Student: I have a small binder of 90 residues and its target, glucosidase 2 subunit beta-like, from the fish group Percomorphaceae. Here are the two starting sequences.
Target: MEISDLQKKLEIDYGTDWEYLFLNGQCYKLKVYEYMYTLCPFNTVSQKSTEGTEVSLGLWGMWAGPAKNRYSQMVYENGEPCWQGGSRTTSVTLTCGTETGLRSVKEPSKCQYIMDFETPVACQPVLKQRGVHSEL
Starting binder: VNSSSSSASIDEVKAALEKLGELMGEKAKADVEEMKKAAEEIKEGKGKNKKKVRDAKDRFFYLLTKLHQIATDPAQIAQVELIREMLRGQ

In silico complex, binder last:
């Protein structure tokens, strides 16, 4: 058994039952206006312009959900330097959906991105949190 | 048509931004002014300073998308989309 394989497991938490492991090595794309956004879970987030220039919006950081649902949010940090100063970052909210995929991308603050990522794996504990607010 | 079209395109973008400001009112005034500055920086930096142009474009589209999301009627939305198309093709 190789040390690098154990270190991967210890460094990246794929869920209590490894339910998010299948996302590793996958990339999900969404075009929003002038930009194509790519989310590669546990790796990178990027933004490509129509002219082909690509910018990092962050590197895998951590799960950042609340204590009762820590797998509801990912944080990606240390992206390309922002035109405002600092570096680009992305927060990804995982929500219940029938298919796995990137649903929305927004930049509510300069160089700070928010993504909504749907997946069936998020339905049980996230349904309880999400259902309290949005099921009406 | 290249040099003339390029110069006229930025002037047309600024005029379209003035109209957007009139349609959206005081809440958009500061953002529209900042977008005009960004458009001028794109024009001035083109062919000279790729980083300045890239930063100005990113600032411009950030603000345009922000205004798109707070636009409340079809005229405002149509003006935002026009501005987006004017800059996309240039």
């Amino acid at each position: 058994m190789e040390i690098s394989d154990l270190q991967k497991k210890l460094e990246i938490d794929y869920g209590t039952d490894w339910e998010y492991l299948f996302l590793n090595g996958q990339c999900y794309k969404l075009k929003v206006y002038e930009y194509m956004y790519t989310l590669c879970p546990f790796n990178t987030v990027s933004q490509k312009s129509t002219e082909g220039t690509e910018v990092s919006l962050g590197l895998w950081g951590m799960w950042a959900g609340p204590a009762k649902n820590r797998y509801s949010q990912m944080v990606y940090e240390n992206g390309e330097p922002c035109w405002q100063g600092g570096s680009r970052t992305t927060s990804v909210t995982l929500t219940c959906g029938t298919e796995t995929g990137l649903r929305s991308v927004k930049e509510p603050s300069k160089c700070q991105y928010i993504m909504d990522f749907e997946t069936p794996v998020a339905c049980q504990p996230v349904l309880k949190q999400r259902g309290v607010h949005s099921e009406l | 048509v290249n040099s003339s079209s390029s110069s006229a395109s930025i002037d047309e973008v600024k005029a379209a931004l003035e109209k957007l400001g009139e349609l959206m009112g005081e809440k958009a005034k500061a953002d529209v002014e900042e977008m005009k500055k960004a458009a001028e920086e794109i024009k001035e930096g083109k062919g000279k300073n790729k980083k300045k142009v890239r930063d100005a474009k990113d600032r411009f589209f950030y603000l345009l998308t922000k205004l798109h999301q707070i636009a409340t009627d079809p005229a405002q939305i149509a003006q935002v989309e026009l501005i987006r198309e004017m800059l996309r093709g240039q």
What is this target, and where does the binder sit?

Tutor: Glucosidase 2 trims glucose from newly made glycoproteins in the endoplasmic reticulum, and the beta subunit is its non-catalytic partner. The chain here may be only one domain of it. The site combines strands, with the target's Y35, Q47, T53, V55, E80, R88 and K106, and loops, with its Y33, E34, T50, E51, W83, E107, P108, S109 and K110. So it offers aromatic rings beside charges of both signs. The binder meets it mostly through helix 3, with help from helix 4.

Student: How are variants compared?

Tutor: Each is set against the best design so far, the reference. Both the structures and the verdicts on binding come from computation, not from measurement.

Student: Take Y to W at position 62 with R to K at position 84. Which direction does the affinity for the target move?

Tutor: Downward, and by a lot, in the predictions; the starting design stays the reference. On helix 3, the binder's Y62 packs against the target's W83, E107, S109 and K110. On helix 4, its R84 packs on the target's Y33 and E34 and forms a salt bridge with E34. With both substitutions the model finds no trustworthy placement, so no new contacts can be read. Tryptophan is bulkier than tyrosine and may not fit here, but the pair doesn't show which substitution does the harm.

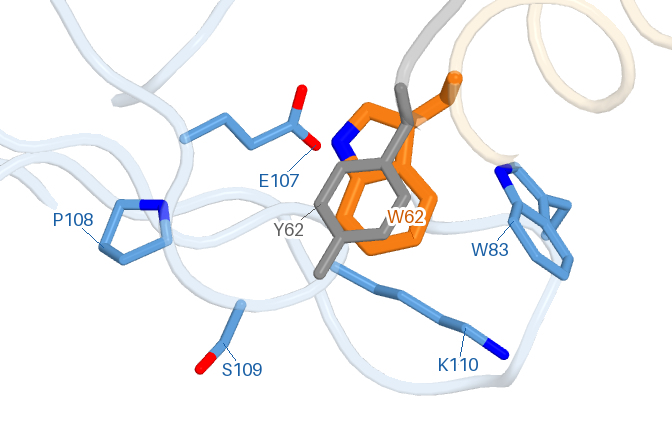
The binder's Y to W substitution at position 62, old side chain gray and new one orange, near the target's W83, E107, P108, S109 and K110 in blue. In every panel, a dashed line is a polar contact in that particular model; a bond that most other predictions lack is treated as absent in the text.

Student: Weaker or stronger: the binder with F to M at position 61 and T to V at position 65?

Tutor: Weaker, by prediction, so the reference is unchanged. Both residues are on helix 3: the binder's F61 packs on the target's E34 and Y35, and its T65 on the target's Y33. The variant's pose is too uncertain to show what replaces those contacts. Both new side chains are nonpolar, which may suit a patch containing a charged glutamate poorly.

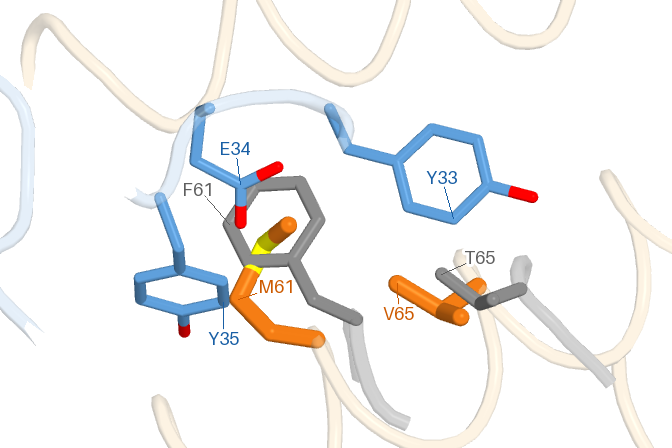
The binder's F to M at position 61 and T to V at position 65, near the target's Y33, E34 and Y35.

Student: Is complex formation with the target favoured or disfavoured by R to W at position 54 plus D to F at position 58?

Tutor: Strongly disfavoured, according to the models, and the reference stands. The binder's R54 packs on the target's V55, while its D58 hydrogen-bonds to the target's Y35 and forms a salt bridge with its R88. The variant has no dependable pose. Phenylalanine carries no charge to pair with R88, a plausible part of the loss, though the tryptophan could matter as much.

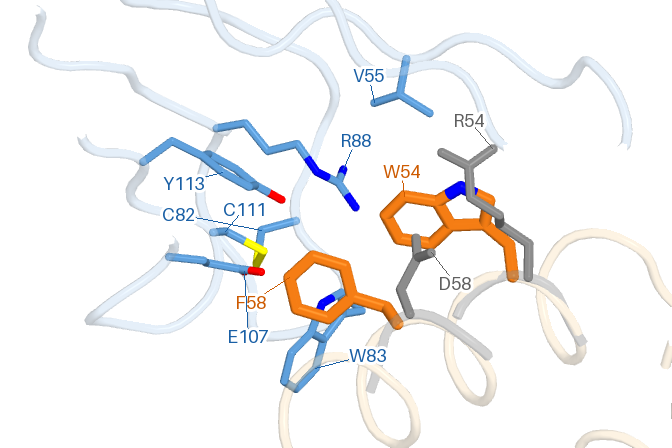
The binder's R to W at position 54 and D to F at position 58, laid onto the earlier design's pose, near the target's V55, W83 and R88.

Student: Imagine a version that differs from the reference only by D to E at position 58 and Q to S at position 69. How would its affinity compare?

Tutor: Much lower than the reference's, the predictions say, so nothing is carried forward. Position 58 has the same two partners as before, and the binder's Q69, further along helix 3, has no steady contact to lose. The complex again fails to settle. Glutamate keeps the negative charge but is longer, so size may matter at position 58 as well as charge.

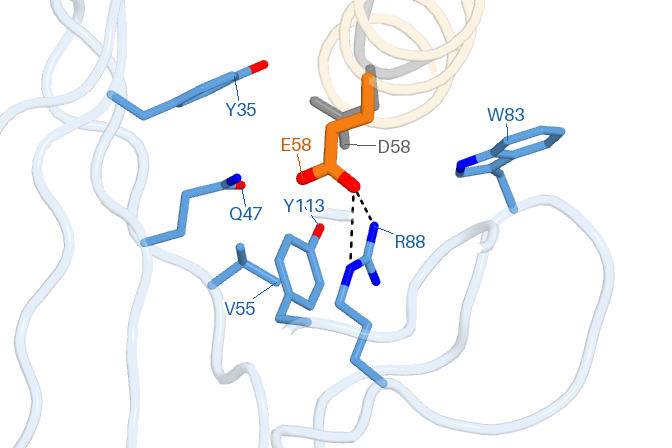
The binder's D to E at position 58, near the target's Y35, V55, W83 and R88.

Student: I'm working through a panel of designs: do K to N at position 57 and R to Y at position 88 make the binder stick better?

Tutor: No, binding is predicted to be far worse, and the reference holds. The binder's K57, on helix 3, forms a salt bridge with the target's E51. Its R88, on helix 4, only grazes the target's Y33 and E34. No reliable arrangement emerges for the variant. Asparagine is uncharged and can't replace that salt bridge, which may contribute.

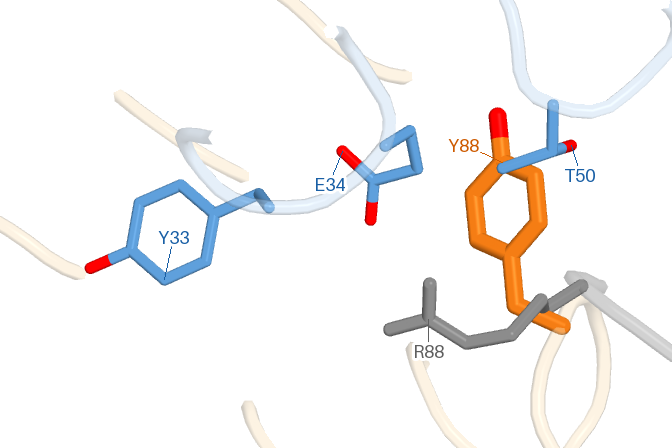
The binder's R to Y at position 88, laid onto the earlier design's pose, near the target's Y33, E34 and T50.

Student: Would R to M at position 54 with R to K at position 84 strengthen how the binder grips the target?

Tutor: No, the grip is expected to weaken greatly, leaving the reference in place. The starting contacts are the binder's R54 against the target's V55, and its R84 against Y33 and E34. The model can't place the variant confidently. Methionine could still pack on a valine and lysine could still pair with a glutamate, so the contacts alone don't explain so large a drop.

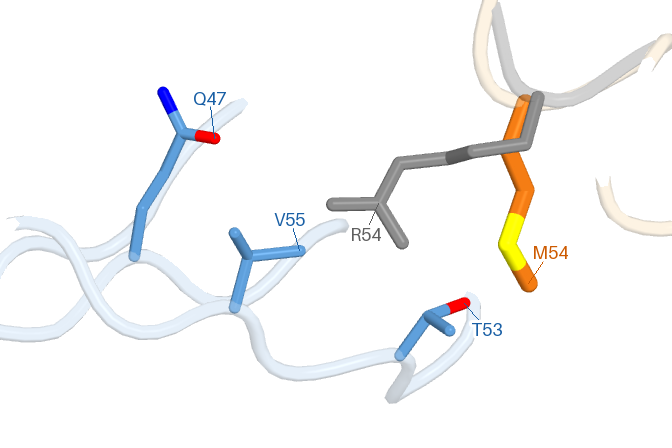
The binder's R to M at position 54, laid onto the earlier design's pose, near the target's Q47, T53 and V55.

Student: Which way does affinity move with R to Q at position 59 and Y to L at position 62?

Tutor: Sharply downward in the predictions; the reference remains. Both helix 3 residues pack on the target's W83, and the binder's Y62 also reaches E107, S109 and K110. The variant's interface can't be resolved. Leucine lacks tyrosine's aromatic ring and hydroxyl, a likely handicap, but the glutamine may share the blame.

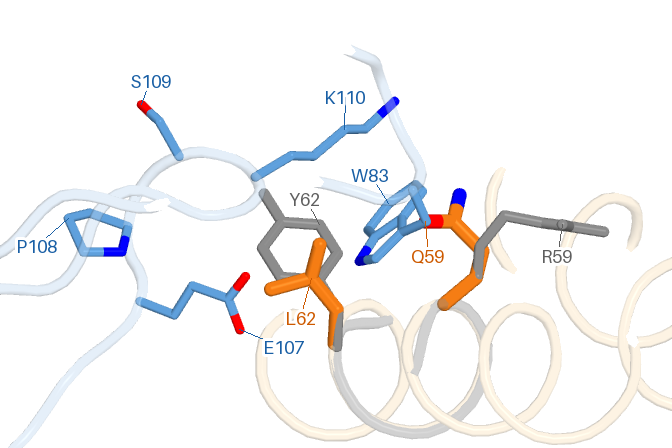
The binder's R to Q at position 59 and Y to L at position 62, laid onto the earlier design's pose, near the target's W83, E107, P108, S109 and K110.

Student: Weaker or stronger: R to S at position 59 with R to K at position 84?

Tutor: Weaker by a wide margin, as modelled, so the starting design is still the reference. The binder's R59 packs on the target's W83, and its R84 holds Y33 and E34. No firm pose survives the change. Serine is much smaller than arginine and probably covers less of the tryptophan, though the lysine can't be ruled out as a cause.

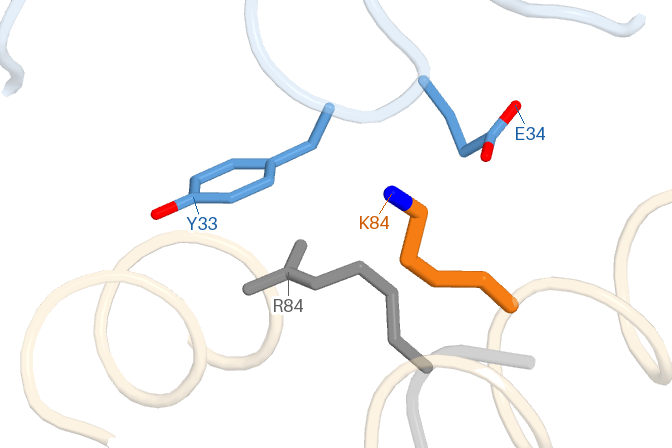
The binder's R to K at position 84, near the target's Y33 and E34.

Student: Is complex formation favoured or disfavoured by F to S at position 61 plus T to N at position 65?

Tutor: Favoured, by prediction, and this variant becomes the reference. The binder's S61 now hydrogen-bonds to the target's E34 and Y35 while still packing on Y35. Its N65 keeps the packing on Y33 and adds a hydrogen bond to E34. Nearby, the binder's D58 gives up its hydrogen bond to Y35 and packs on W83. Small polar side chains seem to suit this patch, though the two aren't tested apart.

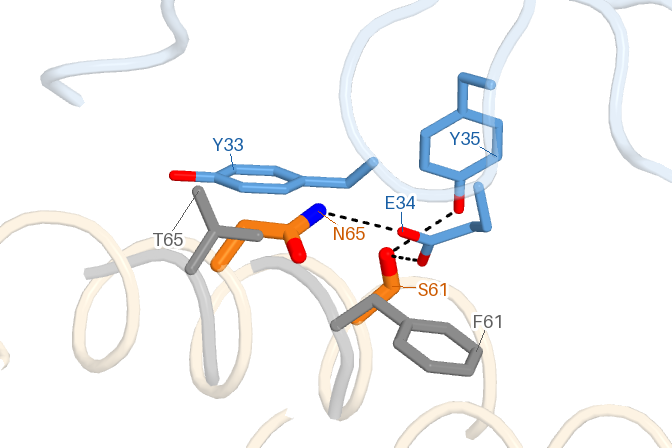
The binder's F to S at position 61 and T to N at position 65, near the target's Y33, E34 and Y35.

Student: From that new reference, change only D to S at position 58 and Y to L at position 62. How would the affinity compare?

Tutor: Far lower, the computation suggests, so the new reference stays. The binder's D58 now packs on the target's W83 and keeps its salt bridge with R88, and its Y62 has the same contacts as at the start. The variant has no credible pose. Serine has no charge for R88 and leucine no aromatic ring, so either loss could contribute.

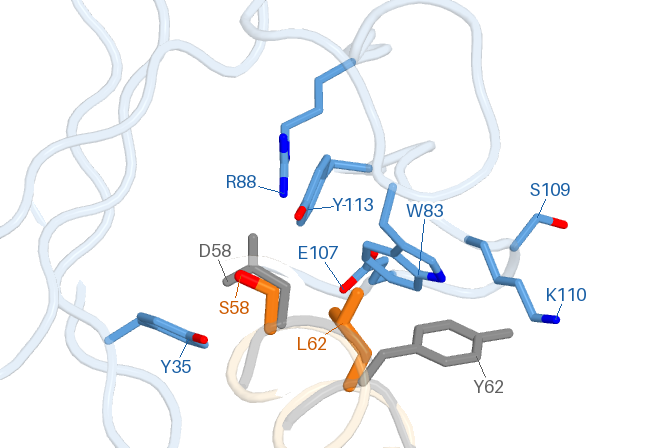
The binder's D to S at position 58 and Y to L at position 62, laid onto the earlier design's pose, near the target's Y35, W83, R88, E107 and K110.

Student: Next in my panel: do D to N at position 58 and R to K at position 88 make it stick better?

Tutor: No, binding is predicted to be much worse, and the reference is kept. Asparagine is close to aspartate in size but uncharged, so the salt bridge from position 58 to the target's R88 is a probable loss. The binder's own R88 only brushes the target's T50, so its change to lysine looks less telling. The pose is too unsure to check either point.

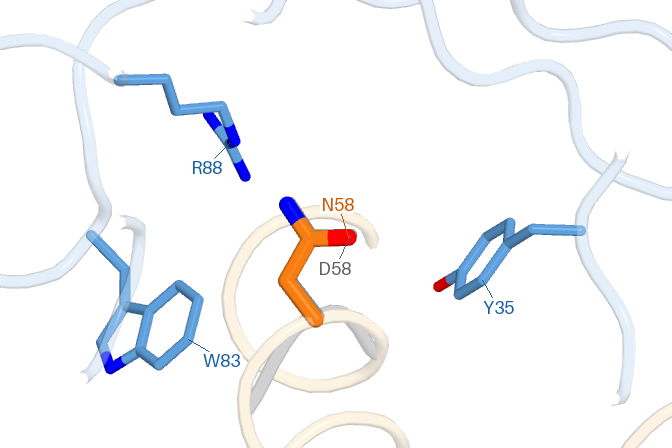
The binder's D to N at position 58, laid onto the earlier design's pose, near the target's Y35, W83 and R88.

Student: Would R to N at position 59 and Q to E at position 69 strengthen the grip?

Tutor: Yes, a stronger grip is predicted, and this variant becomes the reference. The binder's N59 still packs on the target's W83 and now hydrogen-bonds to both W83 and K110. Its E69 stays at the fringe of Y33 and K106, as Q69 did. Elsewhere, the binder's E34 gains a salt bridge with the target's K110, and its Y62 a hydrogen bond to the backbone of P108. In exchange, the binder's K57 loses its salt bridge with E51, and its S61 its packing on Y35. The new polar contacts around K110 may outweigh those losses.

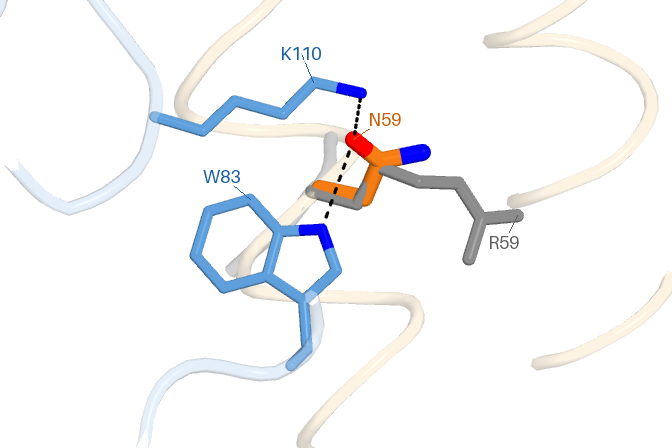
The binder's R to N at position 59, near the target's W83 and K110.

Student: Which direction does affinity take with K to R at position 57 and E to K at position 69?

Tutor: Downward, by prediction, so the reference stays. The binder's K69 puts a positive charge close to the target's K106, and that repulsion is a reasonable suspect. Position 57 has no steady contact before or after. The binder's S61 regains its packing on Y35, evidently without making up the difference.

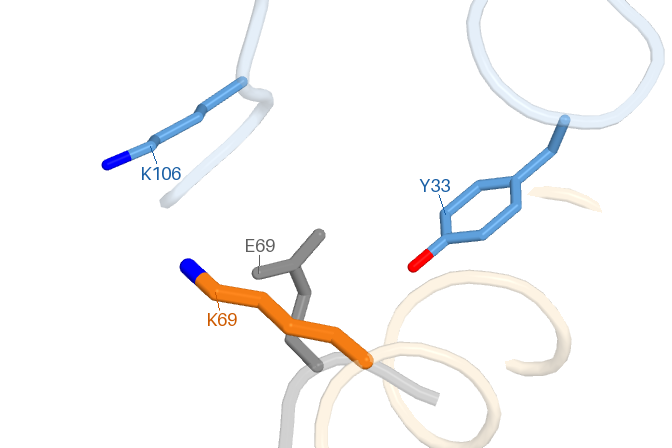
The binder's E to K at position 69, near the target's Y33 and K106.

Student: Weaker or stronger: H to S at position 68 with E to Q at position 69?

Tutor: Weaker, in the models, and the reference is unchanged. The binder's H68 packs on the target's Y33; S68 hydrogen-bonds to it instead. Q69 loses even the slight touch E69 had. The binder's K57 recovers its salt bridge with E51 and S61 its packing on Y35, but Y62 stops packing on W83. Losing that aromatic contact may be what costs most.

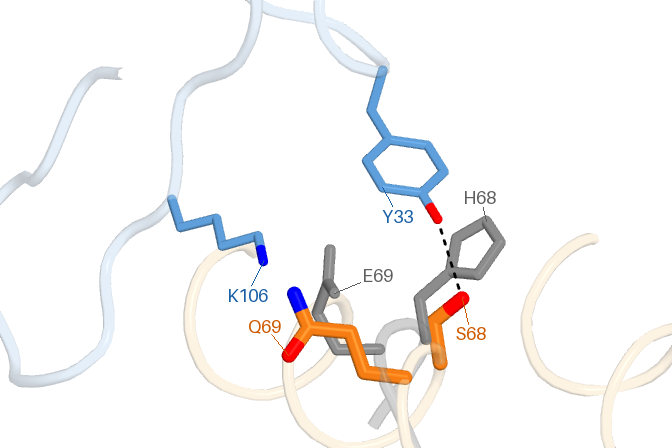
The binder's H to S at position 68 and E to Q at position 69, near the target's Y33 and K106.

Student: Is complex formation favoured or disfavoured by D to E at position 55 plus D to N at position 58?

Tutor: Disfavoured, by prediction; the reference holds. Both positions still pack on the target's W83 after the change. What disappears is the salt bridge between the binder's position 58 and the target's R88, as expected once the charge is gone. That may account for the drop, though the longer side chain at position 55 isn't cleared.

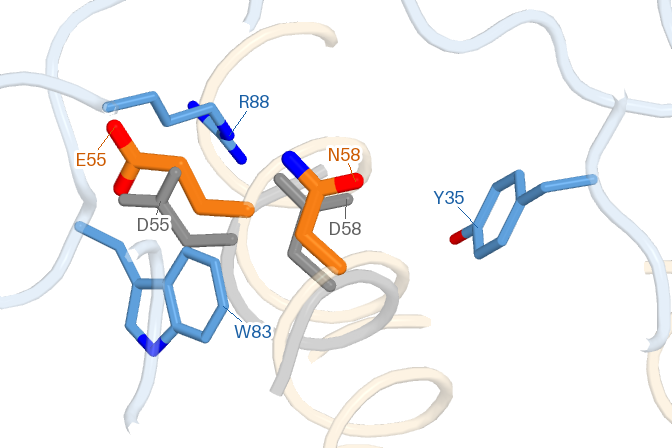
The binder's D to E at position 55 and D to N at position 58, near the target's Y35, W83 and R88.

Student: And a version differing from the reference only by S to A at position 5 and D to Y at position 58?

Tutor: Higher affinity than the reference, the predictions say, so it takes over. The binder's position 5 lies in a loop and has no steady contact with either residue. At position 58 the salt bridge with the target's R88 is lost, but Y58 packs on Y35, V55 and W83. Broad aromatic packing seems able to repay the lost charge pair.

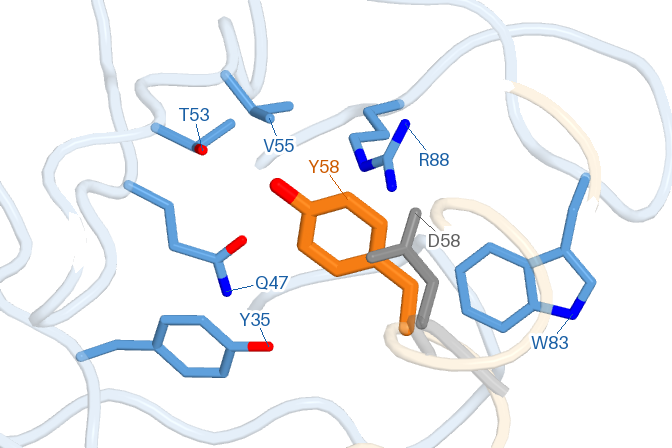
The binder's D to Y at position 58, near the target's Y35, V55, W83 and R88.

Student: So where does the design end up?

Tutor: That last variant is the overall best, predicted to bind far better than the starting design, with a confidently modelled interface.
Final binder: VNSSASSASIDEVKAALEKLGELMGEKAKADVEEMKKAAEEIKEGKGKNKKKVRDAKYNFSYLLNKLHEIATDPAQIAQVELIREMLRGQ

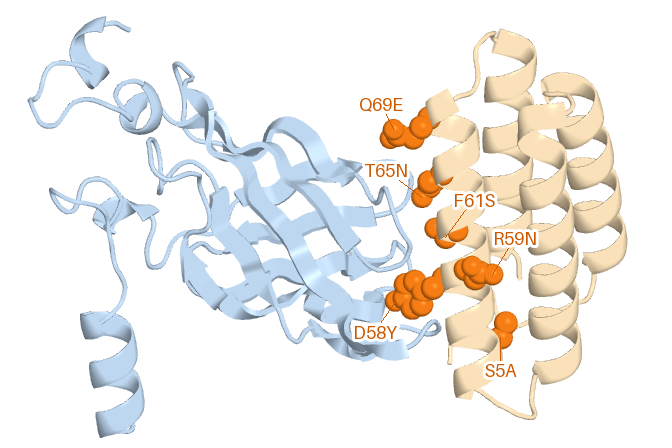
The whole final complex, target pale blue and binder pale orange, with the side chains that differ from the start as orange spheres.

Student: What does this target want from a binder, then?

Tutor: The predictions favor a helix 3 that surrounds the target's W83 and reaches its Y33, E34 and Y35. Keep tyrosine at position 62, since every variant with tryptophan or leucine there does worse. At position 59, asparagine is favored, while glutamine and serine appear only in losing pairs. Positions 61 and 65 favor small polar side chains, serine and asparagine, over the nonpolar methionine and valine.

Position 58 needs more care. Aspartate works through its charge, and glutamate, serine and asparagine all fall short, yet tyrosine does better still by packing. Phenylalanine fails there, but alongside a tryptophan at position 54 and in an earlier background, so it isn't a clean comparison.

Near the target's K106, glutamate at position 69 is favored and a positive charge is best avoided. Histidine at position 68, aspartate at 55 and arginine at 84 are also worth keeping, the last for its salt bridge with the target's E34. Every variant here carries two substitutions, so each of these lessons is a lead to test singly, not a settled rule.